A lone tryptophan sits on a helix of the target, a VRR-NUC domain protein from Selenomonas, amid a mix of nonpolar and charged side chains. The starting design, a helical minibinder of 89 residues, lays its second and third helices across this surface.

Target sequence: MLSRGGRKKVEKILRLHIDHESWIEQAFVREVKKRGGLALKFVSPGRVGVPDRIVLIPGGRCVFAEIKAPGKKLRKLQIAAHRVIHGFGLEVSVVSSLEEVKTFCERYFGQGIHTASVSAVRD

Starting binder sequence: SEEDYAPGEFSEEEEREADRVTEEVKEEAGDLSEEDVAMVDEVDRLMRAQFKGFLRAEADAMNPEERKDQVEIFLEELREVMQEVLAEE

Every structure and outcome here comes from a computer prediction of the interface, not from measurement. Each round makes substitutions in the binder and is compared with the best design so far.

## Round 1

Problem: What happens with aspartate in place of Met39, tyrosine in place of Ala57, tryptophan in place of Asp69 and threonine in place of Glu77?

Solution: The set is computed to be unfavorable and is dropped. The variant cannot be placed reliably on the target. Binder Met39 originally touches target Leu2, Gly6 and Val10, a nonpolar patch that probably suits aspartate poorly, though any of the substitutions could be responsible.

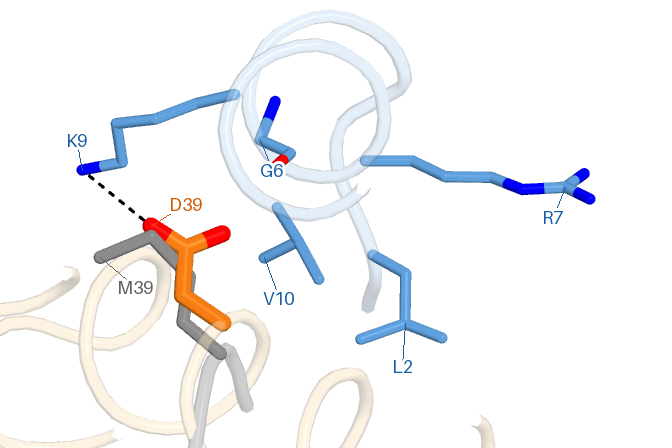
Aspartate in place of Met39 near target Leu2, Gly6 and Val10, with the old side chain gray, the new one orange and target residues blue. Only one of the repeated predictions is pictured each time, with dashes for its possible hydrogen bonds; the text goes by what most predictions agree on, which may be fewer bonds.

## Round 2

Problem: How does the binder fare with asparagine in place of Phe54 and aspartate in place of Glu89?

Solution: This pair is computed to be unfavorable, with no dependable binding position. Binder Phe54, on the second helix, rests against target His20, Trp23 and Leu98, while Glu89 has no lasting contact. Losing the ring is therefore the likelier cause.

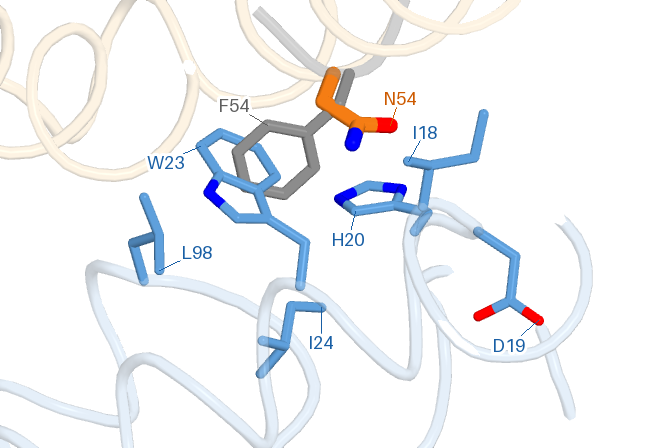
Asparagine in place of Phe54, with target His20, Trp23 and Leu98.

## Round 3

Problem: What comes of alanine in place of Met39, leucine in place of Glu58, histidine in place of Ile73 and asparagine in place of Glu89?

Solution: Together they are computed to be unfavorable, and the binder's placement is uncertain. Leucine cannot make binder Glu58's hydrogen bonds to target His20 and the Leu98 backbone. The set also removes binder Met39 and Ile73, the latter lying against target Gln26, Ala27 and Arg30, so the blame cannot be divided.

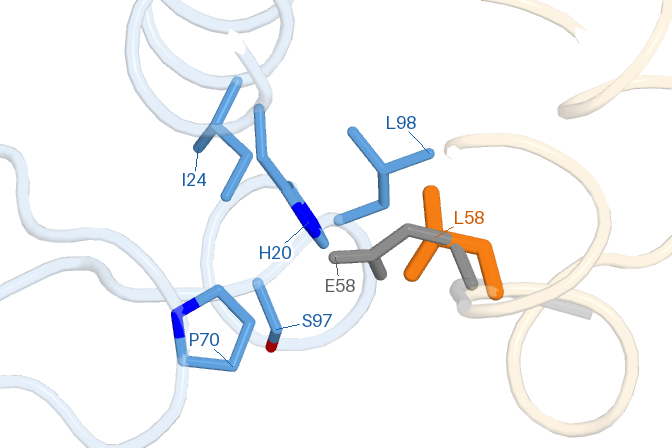
Leucine in place of Glu58, overlaid on the earlier pose near target His20 and Leu98.

## Round 4

Problem: What is the effect of tryptophan in place of Phe51 and tyrosine in place of Glu66?

Solution: The effect is computed to be about neutral, and the starting design stays. The binder shifts, and its Trp51 only grazes target Gln26, whereas Phe51 touched target Trp23. Binder Tyr66 trades a salt bridge with target Lys102 for contact with Lys41 and a hydrogen bond to Arg53. Binder Phe54 moves to target Gln26 and Val29, so new contacts may offset lost ones.

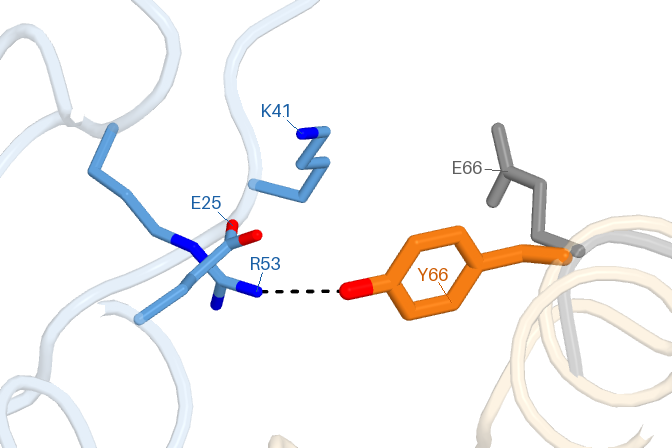
Tyrosine in place of Glu66 near target Lys41 and Arg53, with the old binder overlaid on the new pose.

## Round 5

Problem: What follows from tryptophan in place of Glu35 and asparagine in place of Glu77?

Solution: Little changes: the pair is computed to be neutral and is not kept. Binder Trp35 gives up hydrogen bonds to target Ser3 and leans on Leu2 and Gly6, while binder Met39 loses target Leu2. Binder Asn77 retains a hydrogen bond to target Gln26 but now simply touches Trp23.

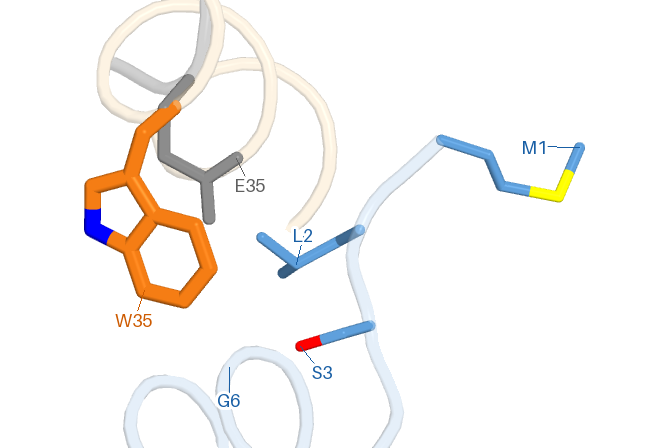
Tryptophan in place of Glu35, with target Leu2, Ser3 and Gly6.

## Round 6

Problem: What about leucine in place of Glu17 and methionine in place of Glu77?

Solution: These are computed to be strongly favorable, and both are carried forward. On the binder's third helix, Met77 lies against target Trp23 and Gln26, to which glutamate made hydrogen bonds. A flexible nonpolar chain plausibly suits the tryptophan ring better than a charge does. Binder Leu17, on the first helix, makes no lasting target contact but could contribute indirectly.

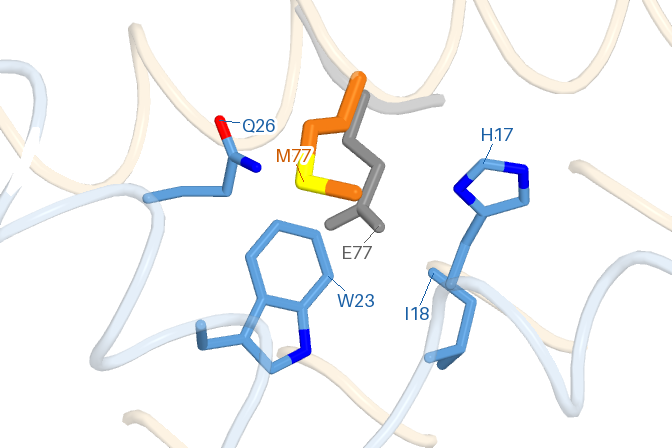
Methionine in place of Glu77, with target Trp23 and Gln26.

## Round 7

Problem: How do serine in place of Ala38 and leucine in place of Glu42 perform?

Solution: They are computed to be highly unfavorable, leaving no trustworthy pose. Both original binder residues touch target Leu2, and Glu42 also reaches Val10. Serine may be too polar here, and leucine removes a charge near the target's basic first helix, but neither is tested alone.

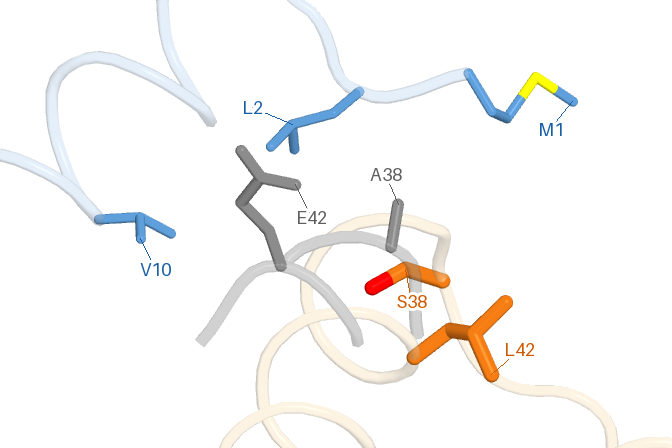
Leucine in place of Glu42 and serine in place of Ala38, overlaid on the earlier pose near target Leu2 and Val10.

## Round 8

Problem: What results from glutamate in place of Asp41 and lysine in place of Asp60?

Solution: The result is computed to be favorable, making this the best design so far. Neither position on the binder's second helix holds a target contact before or after, so contacts offer no explanation. Both new residues generally favor helices more than aspartate does, which might steady the binder.

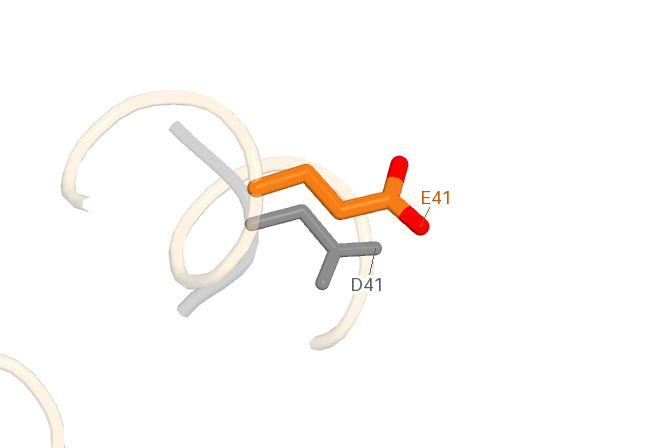
Glutamate in place of Asp41, with no target residue near enough to draw.

## Round 9

Problem: What happens with tryptophan in place of Phe54 and asparagine in place of Glu88?

Solution: The combination is computed to be markedly unfavorable. Binder Trp54 keeps target Trp23 and Leu98, but both it and binder Glu58 lose target His20, suggesting that the larger ring disturbs this corner. In the binder's tail, Asn88 lets go of target Lys9, although Ala87 picks up a backbone hydrogen bond to it.

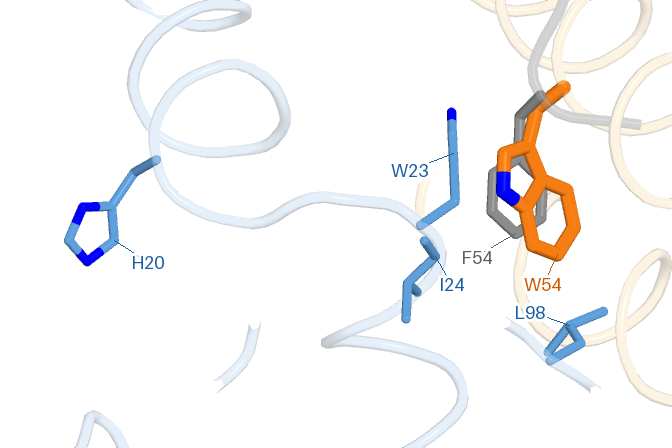
Tryptophan in place of Phe54, with target His20, Trp23 and Leu98.

## Round 10

Problem: What do histidine in place of Phe54 and serine in place of Glu58 do?

Solution: Their effect is computed to be strongly unfavorable. Binder His54 touches only target Trp23, and Ser58 only target Leu98, without glutamate's hydrogen bonds. Both smaller residues lose target His20, which probably outweighs a new hydrogen bond from binder Gln50 to the target's Asp19 backbone.

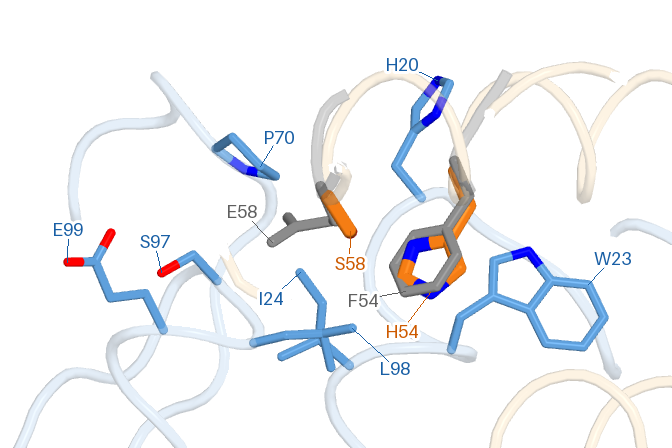
Serine in place of Glu58 and histidine in place of Phe54, with target His20, Trp23 and Leu98.

## Round 11

Problem: How does the design respond to glutamate in place of both Asp4 and Met39, glutamine in place of Glu58 and isoleucine in place of Met62?

Solution: This set is computed to be very unfavorable. Binder Gln58 still bonds to the target's Leu98 backbone but loses His20 and Ser97. Binder Glu39 gains a salt bridge with target Lys9, yet brings charge against nonpolar Leu2 and Val10. Either could be costly. Binder Ile62 preserves contact with target Leu98, and Glu4 makes none.

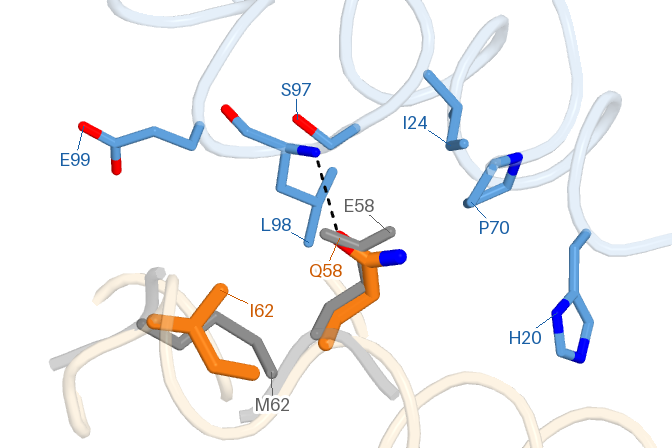
Glutamine in place of Glu58 and isoleucine in place of Met62, with target His20, Ser97 and Leu98.

## Round 12

Problem: What comes of leucine in place of Met39 and valine in place of Phe54?

Solution: The pair is computed to be unfavorable by a wide margin. Binder Leu39 no longer reaches target Val10, and Val54 keeps target Trp23 but loses His20 and Leu98. Both remain nonpolar, so reach and shape appear to matter too.

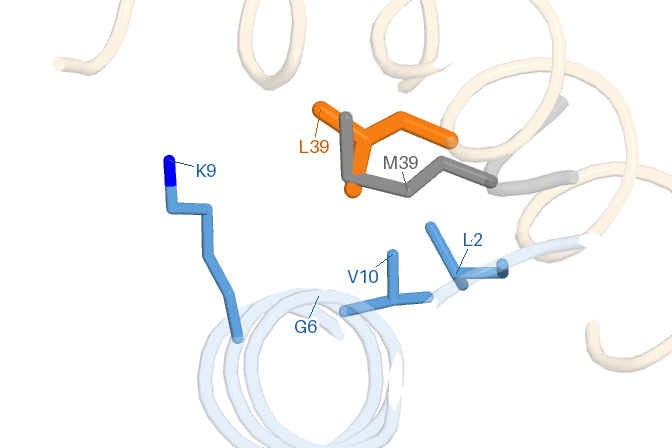
Leucine in place of Met39, with target Leu2, Gly6 and Val10.

## Round 13

Problem: What is the effect of isoleucine in place of Ala38 and aspartate in place of Phe51?

Solution: It is computed to be strongly unfavorable. Binder Ile38 adds target Met1 to its Leu2 contact, while binder Met39 loses target Gly6. Binder Asp51 still touches target Trp23, but a carboxylate is probably a poor replacement for an aromatic neighbor.

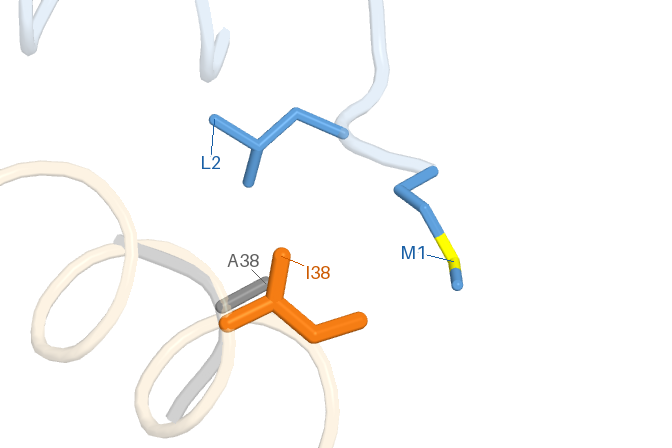
Isoleucine in place of Ala38, with target Met1 and Leu2.

## Round 14

Problem: What follows from proline in place of Glu2, isoleucine in place of Ala18, aspartate in place of Glu66 and glutamine in place of Met82?

Solution: The group is computed to be favorable, and all four are carried forward. Binder Asp66, on the third helix, keeps the salt bridge with target Lys102 using a shorter side chain. The other three have no lasting target contact, so the contacts leave the gain unexplained.

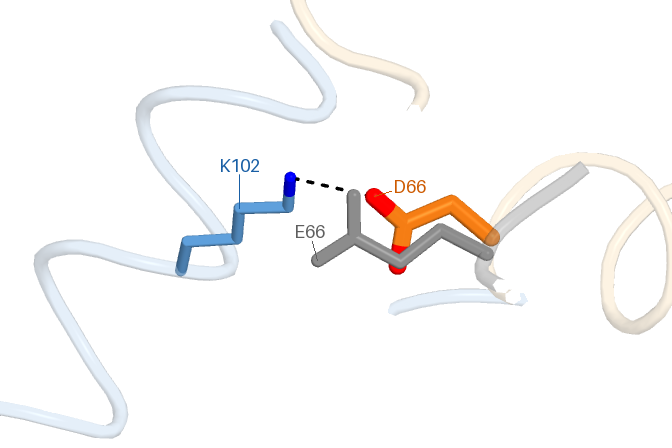
Aspartate in place of Glu66, with target Lys102.

## Round 15

Problem: How do leucine in place of Phe51 and asparagine in place of Glu88 fare?

Solution: Together they are computed to be highly unfavorable. Binder Leu51 loses target Trp23, and Asn88 loses target Lys9. Asn88 also appears in round 9, so it may share responsibility for both setbacks.

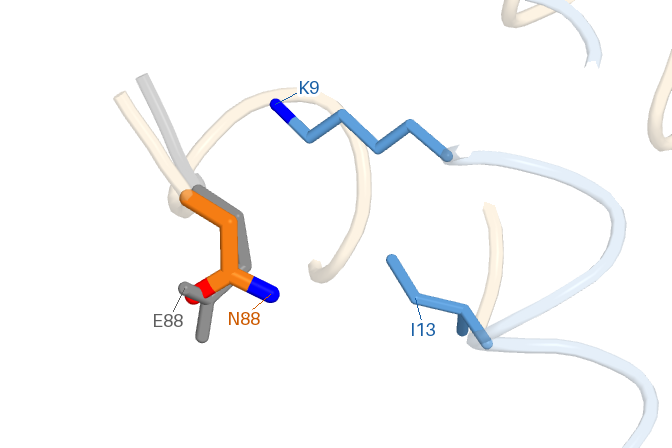
Asparagine in place of Glu88, with target Lys9 and Ile13.

## Round 16

Problem: What happens with isoleucine in place of Glu35, tyrosine in place of both Phe54 and Asp69, and aspartate in place of Glu84?

Solution: The outcome is computed to be markedly unfavorable. Binder Tyr54 retains the phenylalanine's partners, so the cost may lie elsewhere. Binder Ile35 forfeits hydrogen bonds to target Ser3, Tyr69 gives up salt bridges with target Arg30 and Lys34, and Asp84 only brushes target Ile13 and His17.

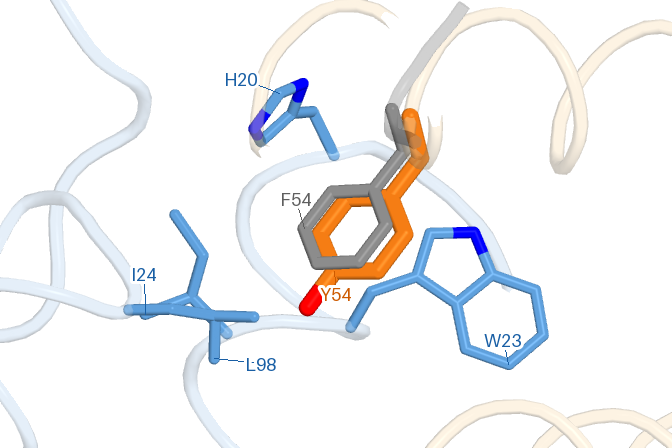
Tyrosine in place of Phe54, with target His20, Trp23 and Leu98.

## Round 17

Problem: What about lysine in place of Glu42 and methionine in place of Phe54?

Solution: These are computed to be very unfavorable. Binder Met54 keeps target His20 and Trp23, but both it and binder Met62 lose target Leu98. Binder Lys42 extends from target Leu2 to Val10 and Arg7, where like charges may repel.

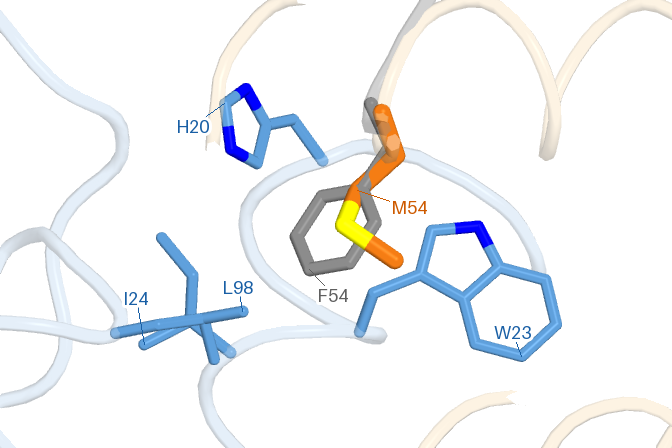
Methionine in place of Phe54, with target His20, Trp23 and Leu98.

## Round 18

Problem: What results from lysine in place of Glu35 and phenylalanine in place of Glu42?

Solution: The pair is computed to be unfavorable. Binder Phe42 adds contacts with target Arg7 and Val10, but Lys35 loses the hydrogen bonds to target Ser3 and merely skims Leu2. Removing two acidic residues beside a basic helix may outweigh the added contacts.

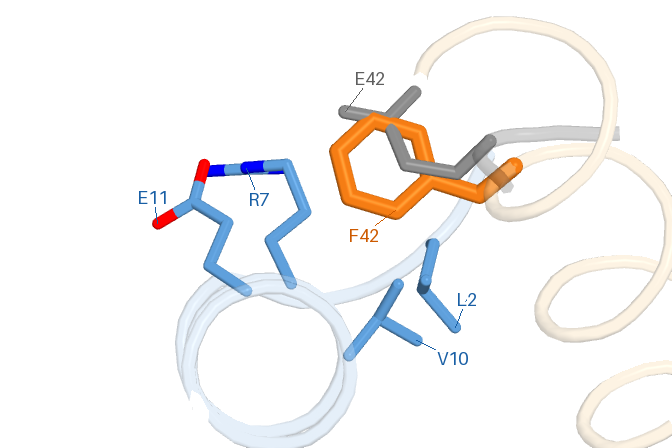
Phenylalanine in place of Glu42, with target Leu2, Arg7 and Val10.

## The final design

The best design overall comes from round 14 and includes the substitutions of rounds 6 and 8. It is computed to be far more favorable than the start, with a confidently predicted interface.

Final binder sequence: SPEDYAPGEFSEEEERLIDRVTEEVKEEAGDLSEEDVAMVEEVDRLMRAQFKGFLRAEAKAMNPEDRKDQVEIFLEMLREVQQEVLAEE

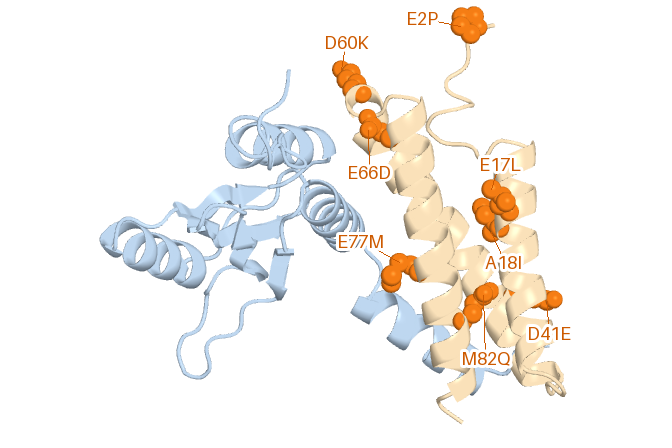
The final complex, with the target pale blue, the binder pale orange and side chains that differ from the start as orange spheres.

## What does this target want from a binder?

The predictions favor nonpolar cover around target Trp23 from binder Met47, Phe51, Phe54, Ile73, Phe74 and Met77. Phe54 also spans target His20 and Leu98, and every variant replacing it fares worse, though always alongside other substitutions. Along the target's first helix, the modelled interface uses binder Met39, Val43, Leu46 and Val85 to cover Leu2, Val10, Ile13 and Leu14.

Around that core, the predictions favor acidic binder residues: Glu58 bonding to target His20 and the Leu98 backbone, Asp66 pairing with target Lys102, and Asp69 and Glu72 facing the target's Arg30 and Lys34 patch. They also support keeping binder Glu42 and Glu88, and probably Glu35.

They argue against shrinking the binder's aromatic residues, placing charge at its positions 39 or 51, or bringing lysine near the target's basic first helix. Since no substitution is tested alone, each of these preferences is an inference.